Scientist: The target is a porin domain-containing protein from Ectothiorhodospiraceae.

Target sequence: MTALTLGLTTPLTAQAELEFNIGVFTDYIDHGESKSNNNAVVQGGMEYTLDTGLFLGVQMSTLGEDDDGEGQGQEVAPFIGYGFEVGETAFEFGYEYFYYSEIPGEKYEGEIFVAAEHGPLYGEVTYVTHAHDRDAEGDTVYLIGASHEFLPKTALFAEIGYDKPKEDDNATFWALGVTRSTQMGDISLTYASRNESDAQDLFVAGYSLSF

Starting minibinder: MRLLLSRSGRGVNGAVMRPARRLNADDPSRSPPTFSLTSSDDETVVELSFRRAGVDRVLIVRRDRKTRAVELTLR

Folding the sequences together gives this model.
């Protein structure tokens, strides 16, 4: 806190917002796949956003255990980026770096992201520039989605994406979910999967808070 | 306005937080939480004091350092 107070003694023109989140989820699903071996996870993060459009932060998650009962450690993902608006459309781009504390051979992965949001619609493209497993460099993901409050305090979202690994087969993935804001926190239920012969149909329930 | 895609982390878990933030935007009691962290050989405890919908609450996150089990308590 004192570092923020010291910043106020200089003639700074920028205003800043600090936001936090915490959540528990019955699974951790990305690209229609579990990142936690279908184990429940605790997640949290923080983001610092300047009125200039610069933002930075970190998101973290536990990763459960592998099939042998060995812990998979934590994912820690610092990020930095810049956001701006053109008319009614918001754009952002930046870099996110994923660190995996206990996954041998896949300790890190860094990627560029470019995203846009217009009304209920949003889209994102990510591109892996750096990875411990060099075969992952060049992996690209495209995603579009939408969200809408269709009842008081209750919203739906849907996403469809295309996973283009450089060294593996491509796949389409999707998700459909509902979030409800309650006095005690936000609850959610989501379905997700991908078009592979061995893909799981995944359901995740969540409880989260944002501040 | 900042997009939620990268802020909430990756995947479905992050995607549910996007609409939740919009649903909560009109809560006049929103403010940064107060954090307390205690760590010992046996456990790590994080306490978050916050106000939501006009009610003061404490979320307690307790992790057993040996078993990695996590317990949440909302008061």
């Amino acid at each position: 806190m004192t570092a923020l107070t010291l910043g106020l003694t200089t003639p700074l023109t920028a205003q800043a917002e600090l936001e936090f989140n915490i959540g528990v989820f019955t699974d951790y699903i990305d690209h229609g796949e579990s990142k936690s071996n279908n184990n429940a996870v605790v997640q949290g993060g923080m983001e610092y956003t300047l009125d200039t459009g610069l933002f930075l932060g970190v998101q973290m998650s536990t990763l459960g255990e592998d099939d042998d009962g060995e812990g998979q450690g934590q994912e820690v993902a610092p990020f930095i980026g810049y956001g701006f608006e053109v008319g009614e459309t918001a754009f952002e781009f930046g870099y996110e770096y994923f660190y995996y504390s206990e996954i041998p051979g896949e300790k890190y992965e860094g990627e560029i992201f470019v995203a846009a949001e217009h009304g209920p619609l949003y889209g994102e493209v990510t591109y892996v520039t750096h990875a411990h497993d060099r075969d992952a460099e060049g992996d690209t993901v495209y995603l579009i989605g939408a969200s809408h409050e269709f009842l008081p305090k209750t919203a739906l979202f849907a996403e469809i994406g295309y996973d283009k690994p450089k060294e593996d087969d491509n796949a389409t993935f999707w998700a459909l979910g509902v979030t409800r804001s309650t006095q005690m926190g936000d609850i959610s239920l989501t379905y997700a999967s991908r078009n592979e012969s061995d893909a799981q149909d995944l359901f995740v329930a969540g409880y989260s808070l944002s501040f | 306005m900042r997009l939620l895609l990268s802020r909430s982390g990756r995947g479905v878990n992050g995607a549910v937080m996007r609409p939740a933030r919009r649903l909560n935007a009109d809560d006049p009691s929103r403010s940064p939480p107060t954090f307390s962290l205690t760590s010992s050989d046996d456990e790590t405890v994080v306490e978050l004091s916050f106000r939501r919908a006009g009610v003061d609450r404490v979320l307690i996150v307790r992790r057993d350092r040996k078993t990695r089990a996590v317990e949440l308590t909302l008061r």

All structures and binding changes here are computed predictions, not measurements.

What does the binder replacement p.Asp26Asn do?

Colleague: Asp26, in a loop, only grazes target Lys153. The replacement is predicted to weaken binding greatly. The model cannot place this design reliably, so a role for the lost negative charge is only an inference.

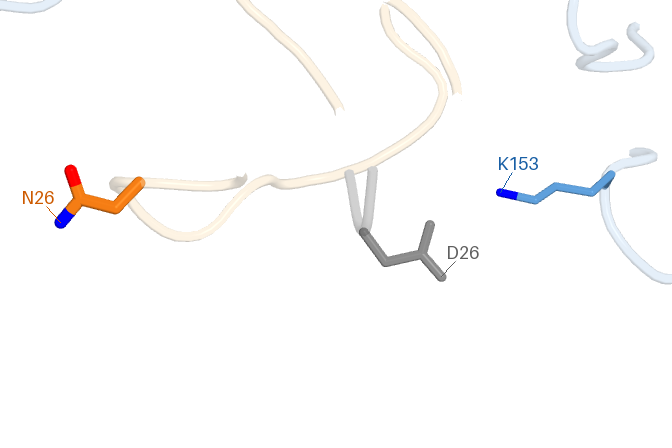
p.Asp26Asn overlaid on the earlier pose near target Lys153, with the old side chain gray, the new one orange and target residues blue. Here and below, any dashes link polar atoms that lie close in one sampled model; a bond that most other predictions lack is treated as absent in the text.

Scientist: What about p.Arg7Ile with p.Ala20Val?

Colleague: Loop residue Arg7 rests on target Phe79, and helical Ala20 on target Asp186. This design ranks far worse than the start. No dependable pose emerges, and neither replacement can be singled out.

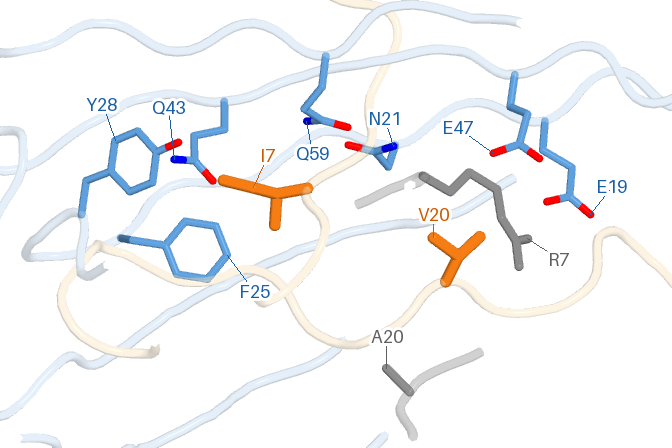
p.Arg7Ile and p.Ala20Val overlaid on the earlier pose, with target Asn21, Phe25 and Glu47.

Scientist: And p.Pro19Leu?

Colleague: Pro19 sits in the helix against target Ala155. The modelled interface improves greatly, making this the running best. Leucine keeps that contact and adds target Ser147 and Phe157. It probably fills this largely nonpolar patch better, and removing proline may steady the helix.

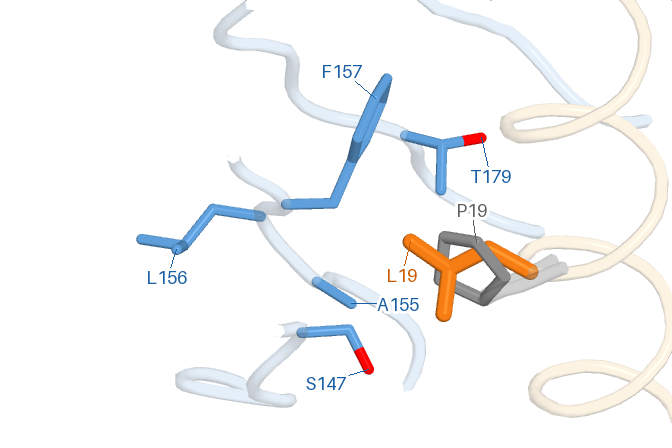
p.Pro19Leu beside target Ser147, Ala155 and Phe157.

Scientist: On that background, how do p.Arg10Val and p.Ala20Tyr fare?

Colleague: Loop residue Arg10 forms salt bridges with target Asp30 and Glu111, while Ala20 meets target Asp186. By the model, the design is much less likely to bind. Valine still touches target Tyr28 and Phe98 but cannot pair with the acids, and tyrosine adds target Ser181 and Ser210. Lost charge pairing or added bulk could be responsible.

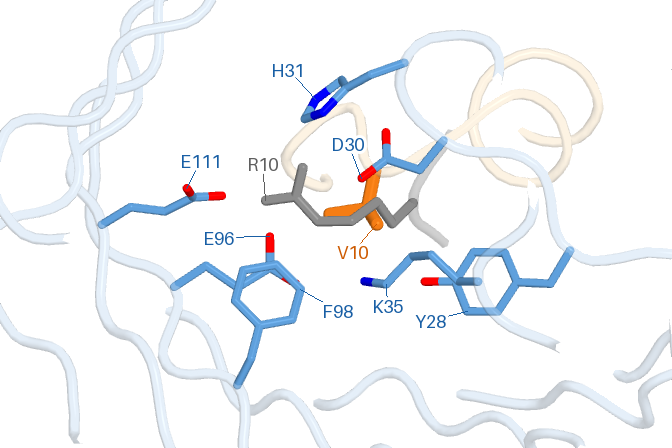
p.Arg10Val among target Tyr28, Asp30, Phe98 and Glu111.

Scientist: What happens with p.Leu5Gln and p.Val12Met?

Colleague: Loop residue Leu5 lies against target Glu92 and Ala115, and helical Val12 against target Ile29 and Thr190. The pair is predicted to be damaging. Glutamine shifts to target Tyr122, while methionine adds target Phe157, Glu159 and Ala175. Binder Arg7 also changes partners, so a rearranged loop may outweigh the added packing.

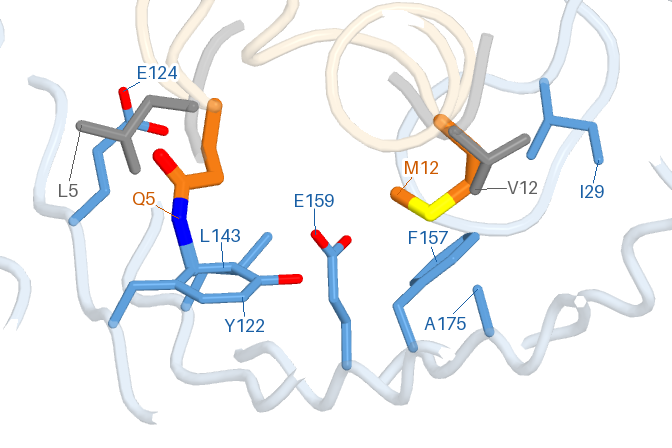
p.Val12Met and p.Leu5Gln with target Ile29, Tyr122 and Phe157.

Scientist: How about p.Arg2Val with p.Leu5Asn?

Colleague: Arg2, in the same loop, pairs with target Glu47 and Glu92 and touches target Phe55; Leu5 meets target Glu92 and Ala115. The replacements are predicted to be tolerated, ranking about level, and are not kept. Valine finds target Ala90 and Glu117, which may offset the losses, while asparagine makes little contact.

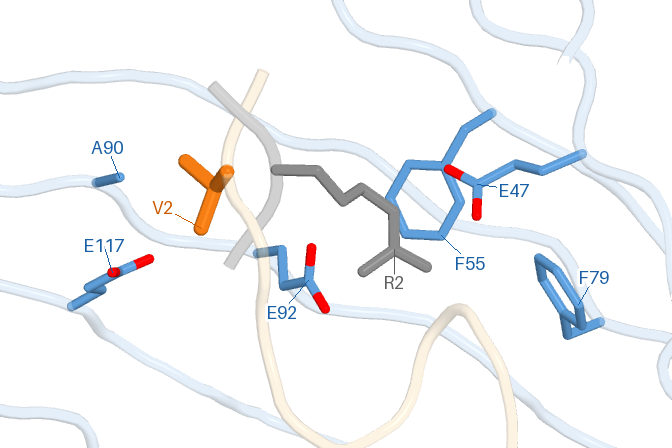
p.Arg2Val with target Glu47, Ala90, Glu92 and Glu117.

Scientist: What does p.Arg52Lys do?

Colleague: Arg52, on the second strand, hydrogen-bonds to target Ser181 and the Thr182 backbone, and pairs with target Asp186. The modelled interface deteriorates. Lysine retains the salt bridge but loses those hydrogen bonds and some packing, suggesting that arginine's branched, bond-donating tip matters beyond its charge.

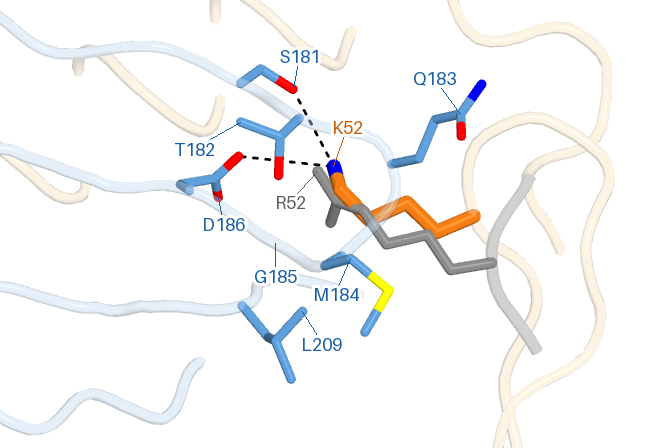
p.Arg52Lys near target Ser181, Thr182 and Asp186.

Scientist: And p.Arg10Phe with p.Arg57Ala?

Colleague: Arg10 pairs with target Asp30 and Glu111, whereas Arg57, on the third strand, just brushes target Gln183 and Met184. This design ranks worse. Phenylalanine stays on target Tyr28 but turns toward target Gln43 and Gln59, and alanine has no lasting contact. The ring's packing may not make up for the salt bridges.

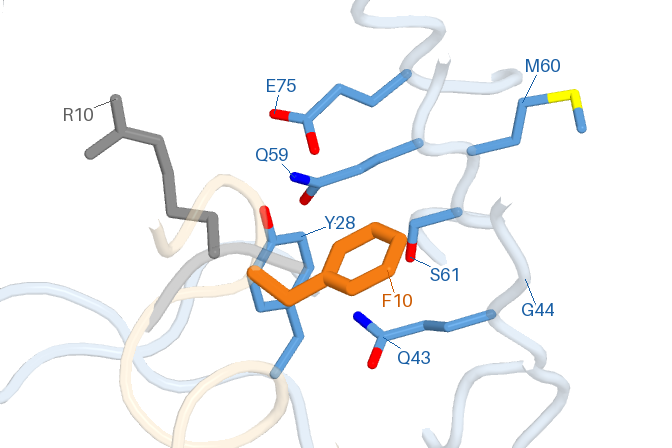
p.Arg10Phe with target Tyr28, Gln43 and Gln59.

Scientist: What about p.Leu19Met with p.Arg52Ala?

Colleague: Leu19 covers target Ser147, Ala155 and Phe157, and Arg52 bonds to target Ser181, Thr182 and Asp186. Binding is predicted to weaken. Methionine trades target Ser147 for Thr179, while alanine hardly reaches the target. Losing arginine's network is a plausible cause, though methionine may contribute.

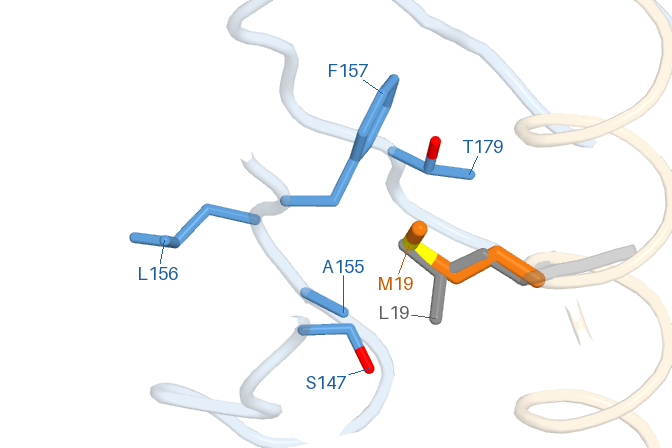
p.Leu19Met beside target Ala155, Phe157 and Thr179.

Scientist: How do p.Leu23Ala and p.Arg52Thr compare?

Colleague: Helical Leu23 nestles among target Glu149, Lys153, Thr154, Ala155 and Thr179, while Arg52 holds its network around target Asp186. The model makes this design less likely to bind. Alanine keeps only the backbone hydrogen bond to target Lys153, and threonine skims target Gln183. Both side chains seem too short for their sites.

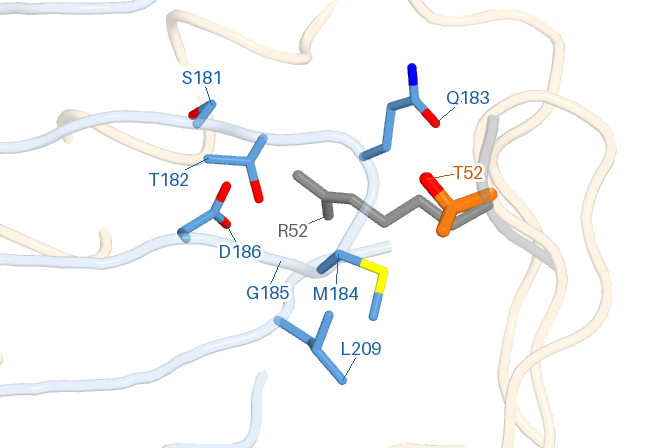
p.Arg52Thr near target Ser181, Gln183 and Asp186.

Scientist: What happens with p.Val61Ile and p.Leu72Met?

Colleague: Val61, on the third strand, touches target Val24 and Val42; Leu72, on the fourth, touches target Val24 and Tyr207. The pair is predicted to strengthen binding and joins the running best. Those contacts persist, and isoleucine also reaches target Ile22. Fuller hydrophobic packing may explain the gain, though neither replacement is seen alone.

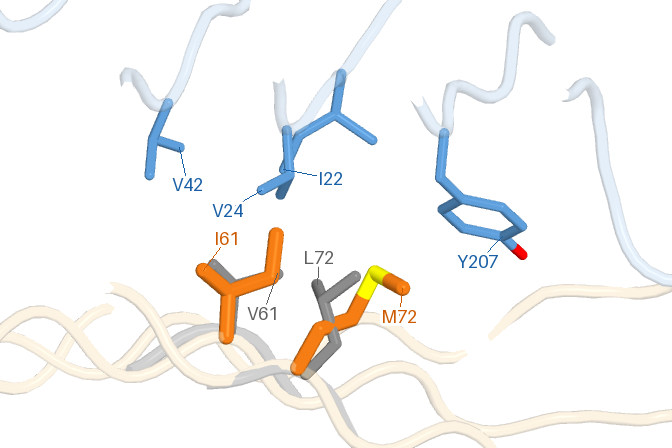
p.Val61Ile and p.Leu72Met with target Ile22, Val24, Val42 and Tyr207.

Scientist: And p.Arg21Ser with p.Arg52Thr?

Colleague: Helical Arg21 forms salt bridges with target Glu17 and Glu19, as Arg52 does with target Asp186. The modelled interface deteriorates sharply. Serine scarcely meets the target, while threonine bonds to the target's Gln183 backbone and touches its Met184. Binder Arg30 picks up target Asp186, but apparently cannot compensate for both arginines.

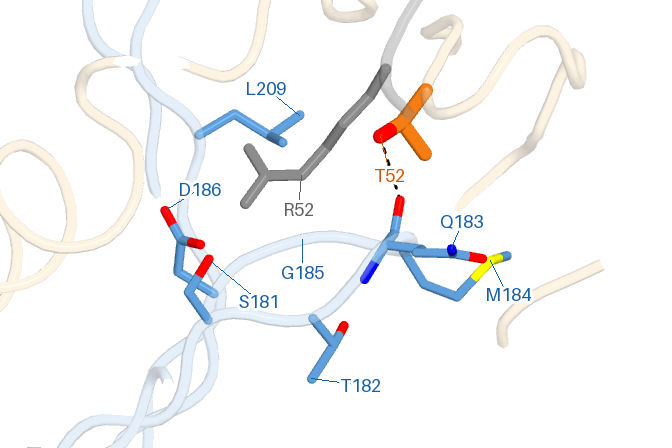
p.Arg52Thr with target Gln183, Met184 and Asp186.

Scientist: What about p.Thr34Ser with p.Phe35Leu?

Colleague: Both lie on the first strand, without persistent target contact in the running best. The design ranks far worse. Neither new residue engages the target, so direct contacts do not explain this. Binder Arg52, Leu59 and Ile61 each lose some packing, perhaps reflecting a disturbed sheet.

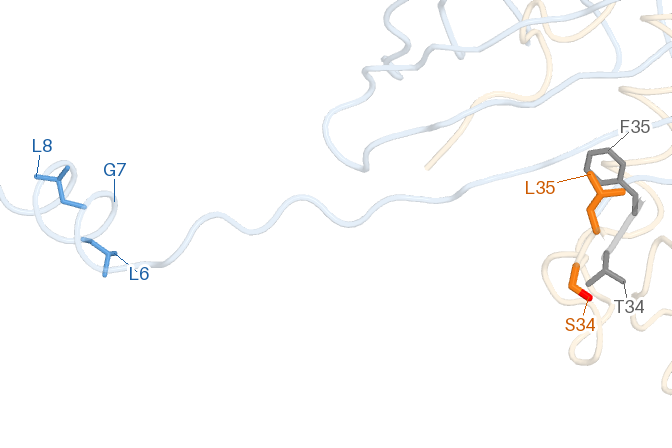
p.Phe35Leu and p.Thr34Ser with target Leu6, Gly7 and Leu8.

Scientist: How do p.Met1Gln and p.Arg22Ser fare?

Colleague: The backbone of Met1 hydrogen-bonds to target Glu17, and helical Arg22 pairs with target Glu117. Together the replacements are predicted to be damaging. Neither new residue holds on to the target, so the missing polar links are the likely cost.

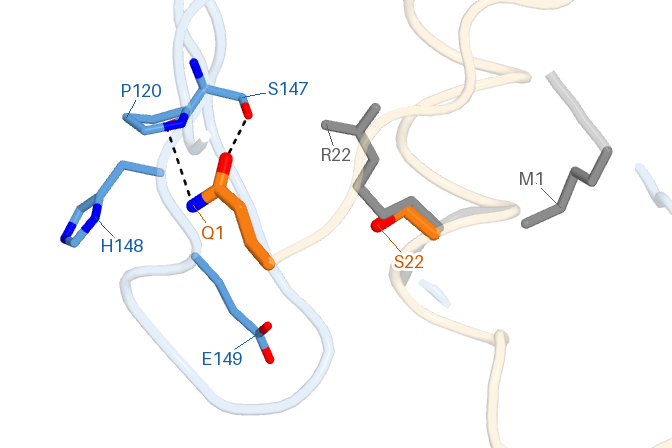
p.Met1Gln and p.Arg22Ser, with the old binder overlaid on the new pose, near target Ser147, His148 and Glu149.

Scientist: And p.Leu48Val with p.Val70Ile?

Colleague: Leu48, on the second strand, rests on target Phe211; Val70, on the fourth, rests on target Ala40 and Val42. This design is more likely to bind, by the model, and becomes the running best. Valine adds target Ile22, and isoleucine adds target Val41. One side chain shrinks as the other grows, suggesting that fit matters more than bulk.

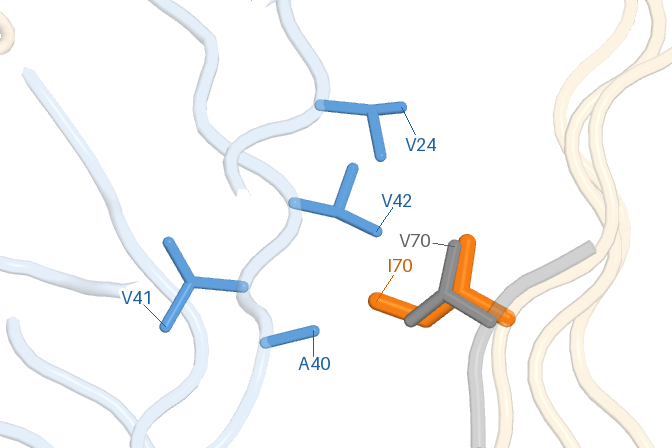
p.Val70Ile beside target Ala40, Val41 and Val42.

Scientist: What do p.Pro33Phe and p.Leu74Arg do?

Colleague: Loop residue Pro33 touches target Phe211, and Leu74, on the fourth strand, touches target Met184. Predicted binding weakens greatly. Phenylalanine adds target Phe20 and arginine stays against target Met184, so local contacts offer little explanation. A charge on a nonpolar surface, or a loop loosened without proline, might be the cause.

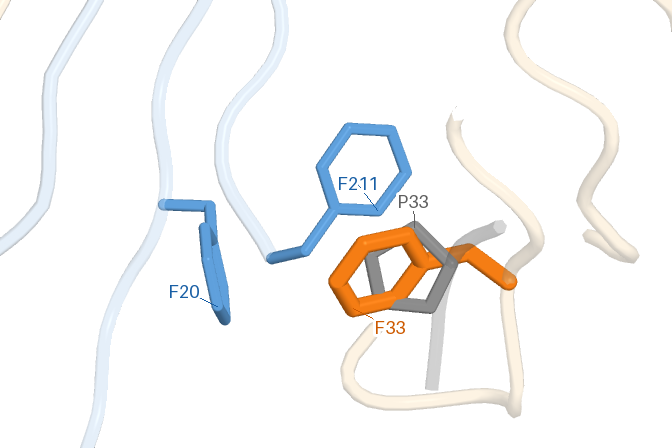
p.Pro33Phe with target Phe20 and Phe211.

Scientist: Which design ranks best overall?

Colleague: The one carrying p.Pro19Leu, p.Leu48Val, p.Val61Ile, p.Val70Ile and p.Leu72Met. It ranks far better than the start, with a confidently predicted interface.

Its sequence: MRLLLSRSGRGVNGAVMRLARRLNADDPSRSPPTFSLTSSDDETVVEVSFRRAGVDRVLIIRRDRKTRAIEMTLR

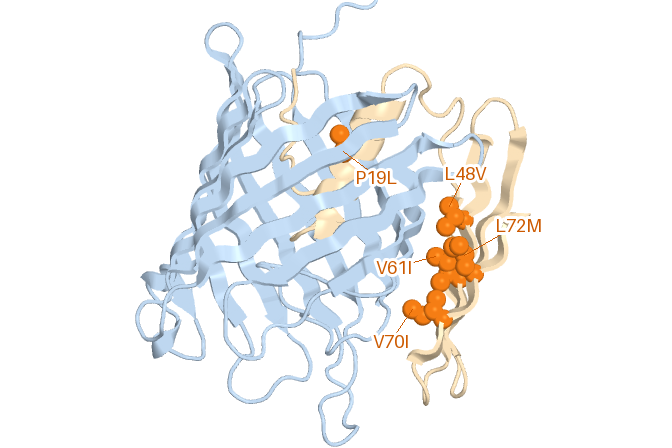
The whole final complex, with the target pale blue, the binder pale orange and side chains that differ from the start as orange spheres.

Scientist: So what does this target want from a binder?

Colleague: The predictions favor fitted hydrophobic packing alongside charged anchors. On the binder's helix, that means leucine at 19 and 23, over the patch around target Ala155. On its sheet, they favor Val48, Ile61, Ile70 and Met72 against the nonpolar surface formed by target Ile22, Val24, Val42, Tyr207 and Phe211.

For anchors, they favor binder Arg52, which even lysine does not replace, and Asp26 near target Lys153. Binder arginines at 10, 21 and 22 also appear useful opposite target acids, although that evidence comes from paired replacements.

The predictions argue against proline at 19, stripping those charges, or shortening binder Leu23. They also advise caution at binder positions 33 to 35 and 74: a residue with little target contact may still matter, and extra contacts alone do not ensure a better modelled interface.